# Changing an antibody Fv against an XRE family transcriptional regulator

The target sequence, from an XRE family transcriptional regulator: MPKLLRKGAGQPLRDAMSARGLSGPRLAEQTRRVDPAGRGVSPATIGRLTGTGKTARDACEMATAWWIAEALDEPLQSLFRMPTHSTATVER

The starting antibody Fv: VH: QVQLVQSGAEVKKPGASVKVSCKASGYDFTSSFMHWVRQAPGQGLEWMGRIIPKSGYTKYAPRLQDRVTMTRDTSTSTVYMELSSLRSEDTAVYYCARGYFFGKPKIYWGQGTTVTVSS VL: DVVMTQSPLSLPVTLGQPASISCKSSQSFLNEDNFIFVNWFQQRPGQSPRRLIYENSKLDSGVPDRFSGSGSGTDFTLKISRVEAEDVGVYYCMQYFTPTYTFGQGTRLEIK

The site mixes hydrophobic and charged surfaces. The heavy chain covers target Pro36, Trp66 and Trp67 and forms salt bridges with Glu70 and Asp73, while the light chain reaches target Met62, Leu76 and Met82. Numbering is sequential along each chain. All structures and binding effects here are computed, and experiments might show something different.

## Light-chain p.Glu55Phe and p.Pro99Arg

With light-chain p.Glu55Phe and p.Pro99Arg, the Fv is expected to be a stronger binder. Both original residues only graze the target. Now light-chain Phe55 lies against target Met1, Pro2, Met62 and Met82, and light-chain Arg99 meets target Glu70 and forms a salt bridge with Asp73. Either change could be responsible, and this mutant becomes the current lead.

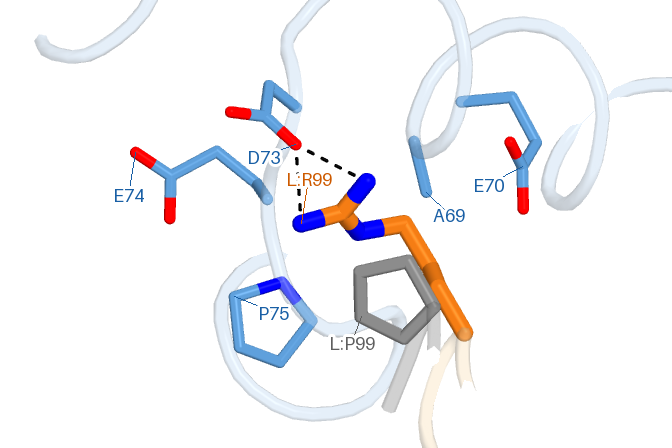
Light-chain p.Pro99Arg, old side chain gray and new orange, with target Ala69, Glu70, Asp73, Glu74 and Pro75 in blue. Here and below, any dashes link polar atoms that lie close in one sampled model; the discussion ignores those that don't recur across predictions.

## Heavy-chain p.Ser32Trp and light-chain p.Phe29Ser

Combining heavy-chain p.Ser32Trp with light-chain p.Phe29Ser is predicted to be harmful. The bulky tryptophan still only brushes target Pro36, and the new serine loses a marginal contact with target Gln77. Heavy-chain Lys54 also leaves target Ala37 and Gly38. Neither change can be singled out.

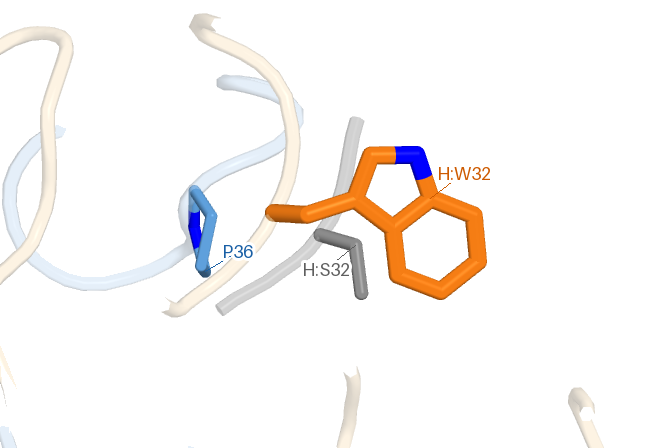
Heavy-chain p.Ser32Trp beside target Pro36.

## Light-chain p.Arg99Ser

The light-chain p.Arg99Ser mutant is expected to be a weaker binder than the current lead. Short, uncharged serine loses the salt bridge to target Asp73 and scarcely reaches Glu70, suggesting that this acidic patch rewards length, positive charge or both.

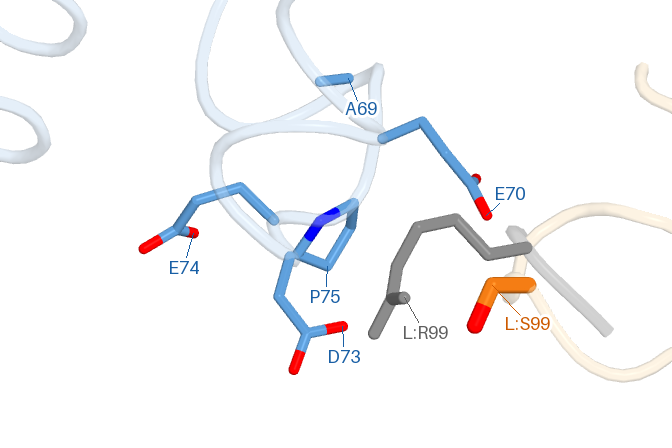
Light-chain p.Arg99Ser with target Glu70, Asp73 and Glu74.

## Heavy-chain p.Arg50Lys

Heavy-chain p.Arg50Lys is predicted to be beneficial. Lysine offers a compact ammonium group in place of arginine's broad guanidinium, but both form a salt bridge with target Glu70, so the contacts leave the gain unexplained. The change joins the current lead.

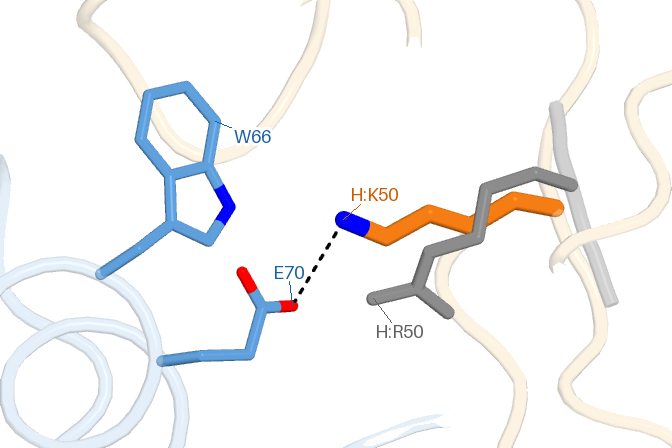
Heavy-chain p.Arg50Lys with target Trp66 and Glu70.

## Light-chain p.Arg99Asp

A much weaker binder is expected from light-chain p.Arg99Asp. The arginine lies against target Glu70, Asp73 and Glu74, whose carboxylates would probably repel aspartate. The mutant cannot be placed reliably on the target, so its own contacts are unknown.

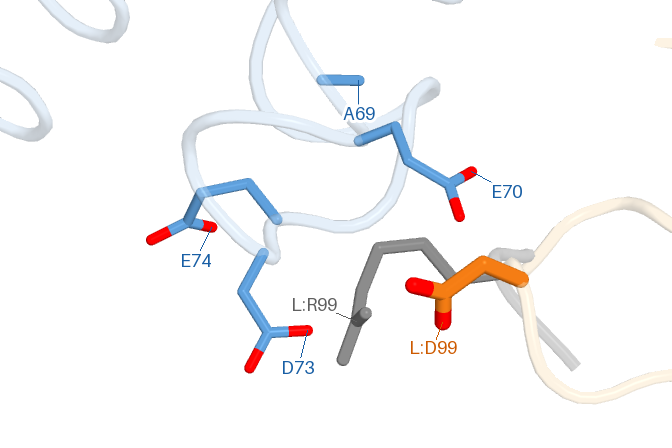
Light-chain p.Arg99Asp with target Ala69, Glu70, Asp73 and Glu74.

## Heavy-chain p.Thr30Gly

Heavy-chain p.Thr30Gly is predicted to be neutral. Threonine and glycine both only skim target Pro36 and Ala37, so this side chain appears to contribute little. Contacts shift elsewhere, but the current lead keeps threonine.

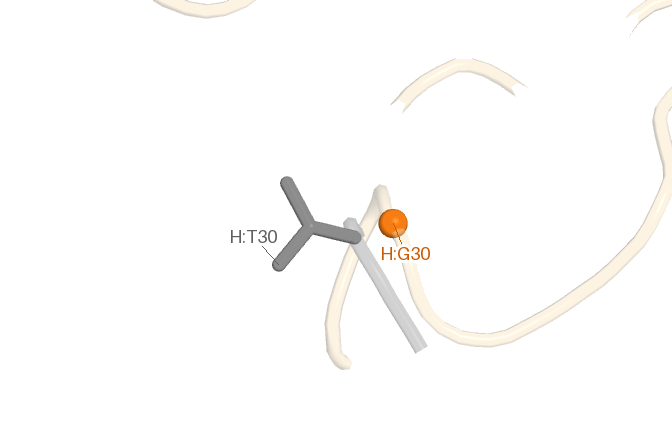
Heavy-chain p.Thr30Gly, with no target residue near enough to draw.

## Heavy-chain p.Tyr57Asp

The change heavy-chain p.Tyr57Asp is predicted to be strongly deleterious. Tyrosine rests against target Arg33, Val34 and Glu70 and hydrogen-bonds to that glutamate. Aspartate offers only a salt bridge to target Arg33, and neighboring heavy-chain Lys54 and Ser55 lose contacts too. A new charge pair apparently cannot replace the ring and its hydroxyl.

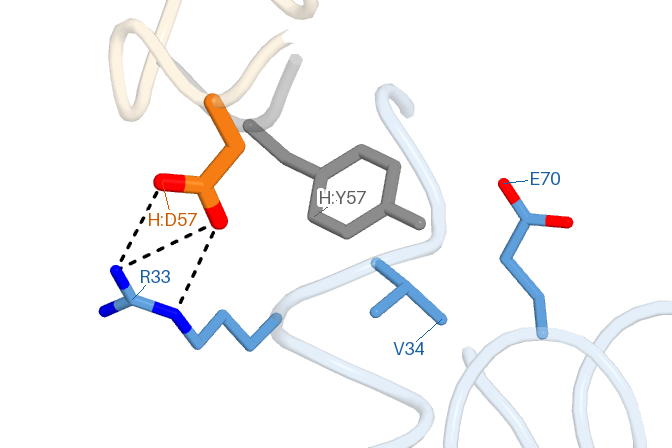
Heavy-chain p.Tyr57Asp with target Arg33, Val34 and Glu70.

## Heavy-chain p.Ile52Glu and light-chain p.Phe55Tyr

Together, heavy-chain p.Ile52Glu and light-chain p.Phe55Tyr are expected to give a much weaker binder. Isoleucine covers target Val34, Asp35 and Pro36, whereas glutamate retains only Pro36. The tyrosine keeps phenylalanine's contacts with target Pro2 and Met62 and touches Met1. Placing an acid near target Val34 and Asp35 is a plausible cost, although this mutant does not separate the changes.

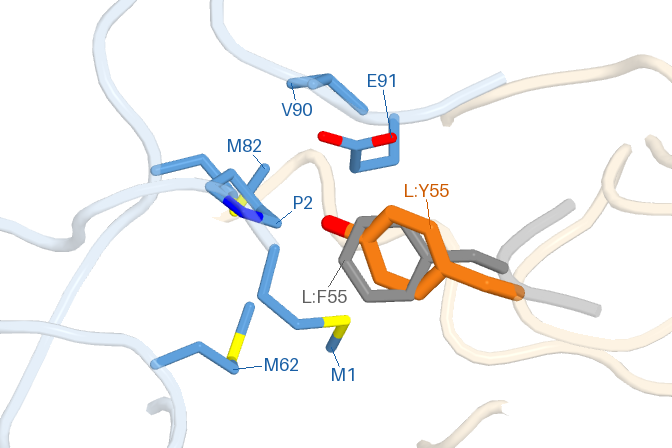
Light-chain p.Phe55Tyr with target Met1, Pro2, Met62 and Met82.

## Heavy-chain p.Lys59Arg

Heavy-chain p.Lys59Arg is predicted to be harmless, but no improvement. Arginine preserves the salt bridge to target Asp73 and adds one to Glu70. That glutamate already pairs with heavy-chain Lys50, which may limit the value of another partner. Lysine stays.

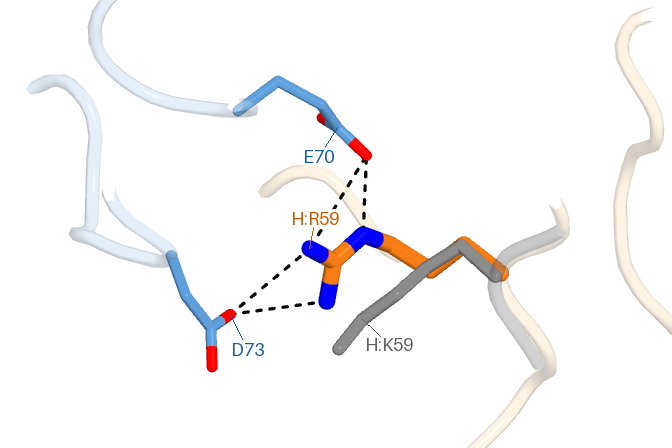
Heavy-chain p.Lys59Arg with target Glu70 and Asp73.

## Heavy-chain p.Ile52Ala

A stronger binder is expected from heavy-chain p.Ile52Ala. Alanine keeps target Pro36 while giving up Val34 and Asp35, and heavy-chain Lys54 loses packing. In exchange, heavy-chain Ser55 gains a backbone hydrogen bond to target Arg33, and heavy-chain Tyr100 meets target Trp67. A small, uncharged residue may let the loop settle in a way glutamate does not. This mutant becomes the current lead.

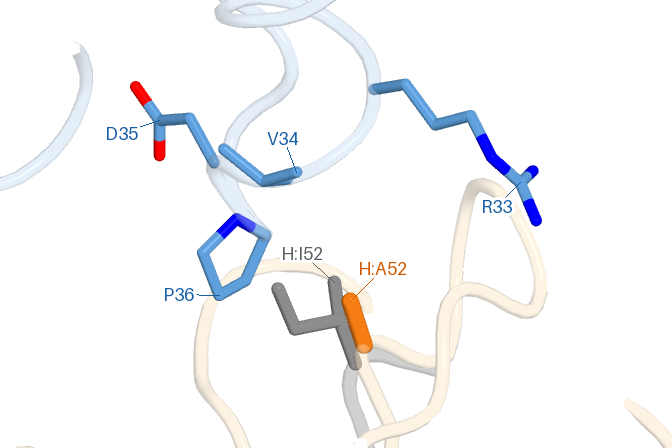
Heavy-chain p.Ile52Ala with target Arg33, Val34, Asp35 and Pro36.

## Light-chain p.Thr98Pro

Light-chain p.Thr98Pro is predicted to be neutral. Threonine has no lasting contact, whereas proline touches target Trp66, Glu70 and Leu76. Meanwhile, light-chain Arg99 moves its salt bridge from target Glu70 to Asp73 and leaves Ala69. Gains and losses may cancel, and the change is not kept.

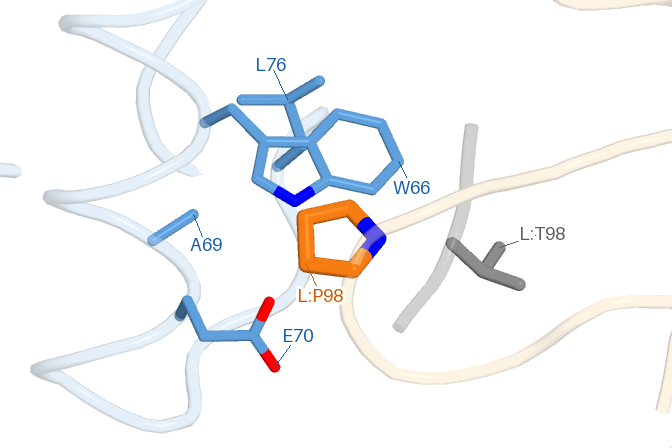
Light-chain p.Thr98Pro, the old binder overlaid on the new pose, with target Trp66, Ala69, Glu70 and Leu76.

## Heavy-chain p.Gly103Leu

Binding is expected to stay about the same with heavy-chain p.Gly103Leu. Neither residue engages the target steadily, so the added hydrophobic surface seems to find no partner. Glycine is retained.

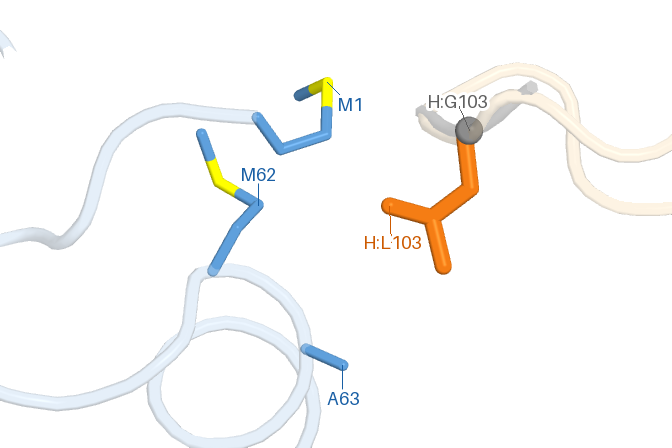
Heavy-chain p.Gly103Leu with target Met1, Met62 and Ala63.

## Light-chain p.Phe55Val

Light-chain p.Phe55Val is predicted to be harmless. Valine holds target Met1 but loses Pro2, Met62 and Met82. Heavy-chain Phe102 picks up target Met62, perhaps compensating. The ring at light-chain position 55 therefore looks dispensable, though the current lead keeps it.

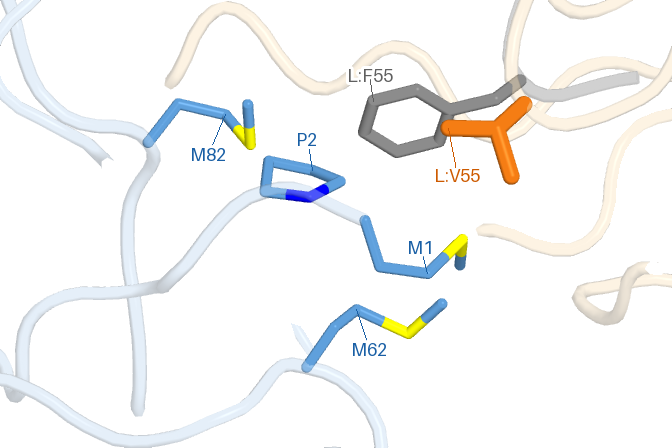
Light-chain p.Phe55Val with target Met1, Pro2, Met62 and Met82.

## Light-chain p.Arg99Val

The light-chain p.Arg99Val mutant is expected to be a weaker binder. In the current lead, arginine stretches across target Trp66, Ala69, Glu70, Asp73 and Glu74, pairing with Glu70 and hydrogen-bonding to the Glu74 backbone. Valine merely rests against target Glu70, and its short, nonpolar side chain can supply neither polar interaction.

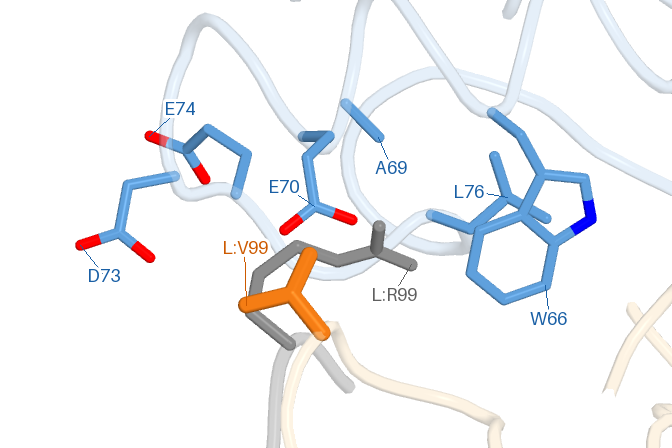
Light-chain p.Arg99Val with target Trp66, Glu70, Asp73 and Glu74.

## Light-chain p.Asp33Gln and p.Arg99Thr

Pairing light-chain p.Asp33Gln with p.Arg99Thr is predicted to be deleterious. Glutamine loses aspartate's salt bridge to target Lys7, its contact with Gln77 and its backbone hydrogen bond with Met82. Threonine hydrogen-bonds to target Asp73 but lacks arginine's salt bridge to Glu70. Losses at either position could explain the result.

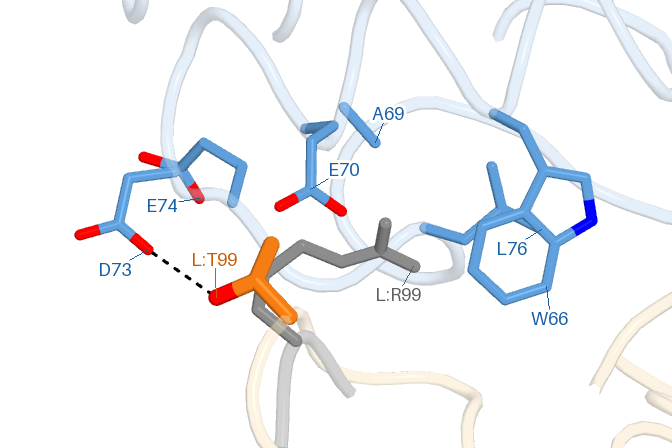
Light-chain p.Arg99Thr with target Trp66, Glu70, Asp73 and Glu74.

## Light-chain p.Lys58Arg

A neutral effect is predicted for light-chain p.Lys58Arg. Lysine grazes target Glu91, while arginine lies against target Met1. Both contacts are near the ends of the target sequence and seem to matter little, so the current lead stands.

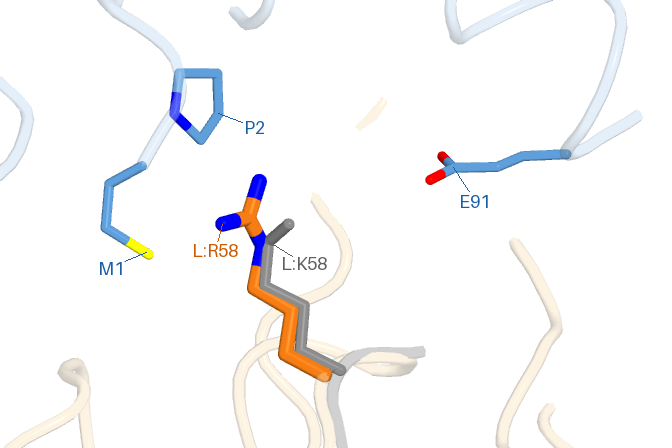
Light-chain p.Lys58Arg with target Met1, Pro2 and Glu91.

## Heavy-chain p.Tyr57Leu and p.Tyr100Val

With heavy-chain p.Tyr57Leu and p.Tyr100Val, the Fv is expected to be a far weaker binder. Leucine keeps target Arg33 and Val34 but loses the packing and hydrogen bond with Glu70. Valine leaves target Pro36 and hardly reaches Trp67. Smaller aliphatic groups seem unable to cover the same surface, though each change's share is unknown.

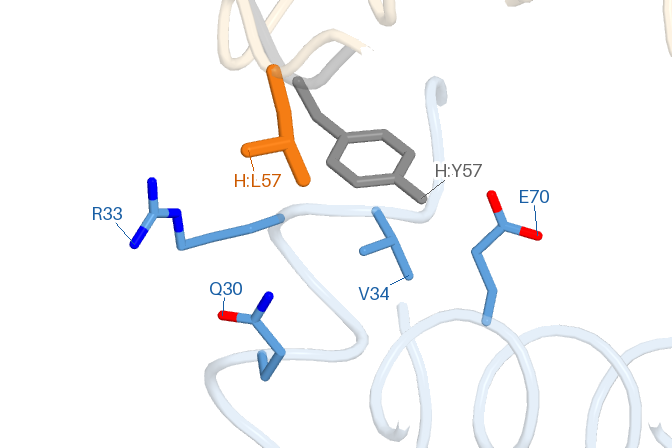
Heavy-chain p.Tyr57Leu with target Gln30, Arg33, Val34 and Glu70.

## Heavy-chain p.Phe33Met

Heavy-chain p.Phe33Met is predicted to be neutral. Methionine keeps target Pro36 but loses Trp67, a loss perhaps tolerated because heavy-chain Tyr100 and Phe102 also cover that tryptophan. The change is not adopted.

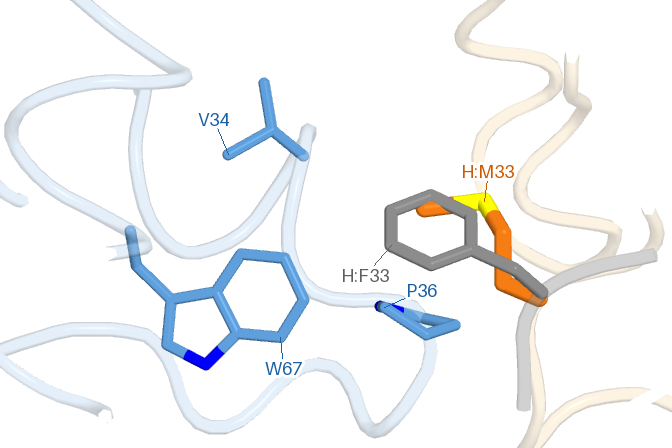
Heavy-chain p.Phe33Met with target Val34, Pro36 and Trp67.

## What this target wants from a binder

The best design carries heavy-chain p.Arg50Lys and p.Ile52Ala with light-chain p.Glu55Phe and p.Pro99Arg. Its interface is modelled with confidence, and it is expected to be a much stronger binder than the starting Fv.

Its sequence: VH: QVQLVQSGAEVKKPGASVKVSCKASGYDFTSSFMHWVRQAPGQGLEWMGKIAPKSGYTKYAPRLQDRVTMTRDTSTSTVYMELSSLRSEDTAVYYCARGYFFGKPKIYWGQGTTVTVSS VL: DVVMTQSPLSLPVTLGQPASISCKSSQSFLNEDNFIFVNWFQQRPGQSPRRLIYFNSKLDSGVPDRFSGSGSGTDFTLKISRVEAEDVGVYYCMQYFTRTYTFGQGTRLEIK

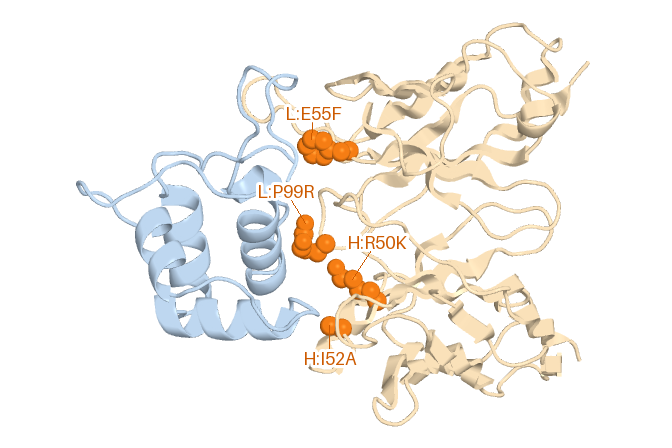
The final complex, target pale blue and binder pale orange, with side chains that differ from the start as orange spheres.

The predictions favor long, positive side chains facing target Glu70 and Asp73: arginine at light-chain 99, lysine at heavy-chain 50, and either at heavy-chain 59. They also favor tyrosine at heavy-chain 57 and a small alanine at heavy-chain 52.

Aromatic residues carry much of the remaining modelled interface. Heavy-chain Tyr100 and Phe102 and light-chain Tyr96 cover the target's Trp66 and Trp67 patch, and light-chain Phe35 and Phe37 cover target Leu76, while light-chain Asp33 pairs with target Lys7. None of these is tested alone. Light-chain 55 accepts phenylalanine or valine.

Above all, the predictions argue against aspartate at light-chain 99 or heavy-chain 57, against replacing both heavy-chain Tyr57 and Tyr100 with smaller aliphatic residues and, less certainly, against an acid at heavy-chain 52.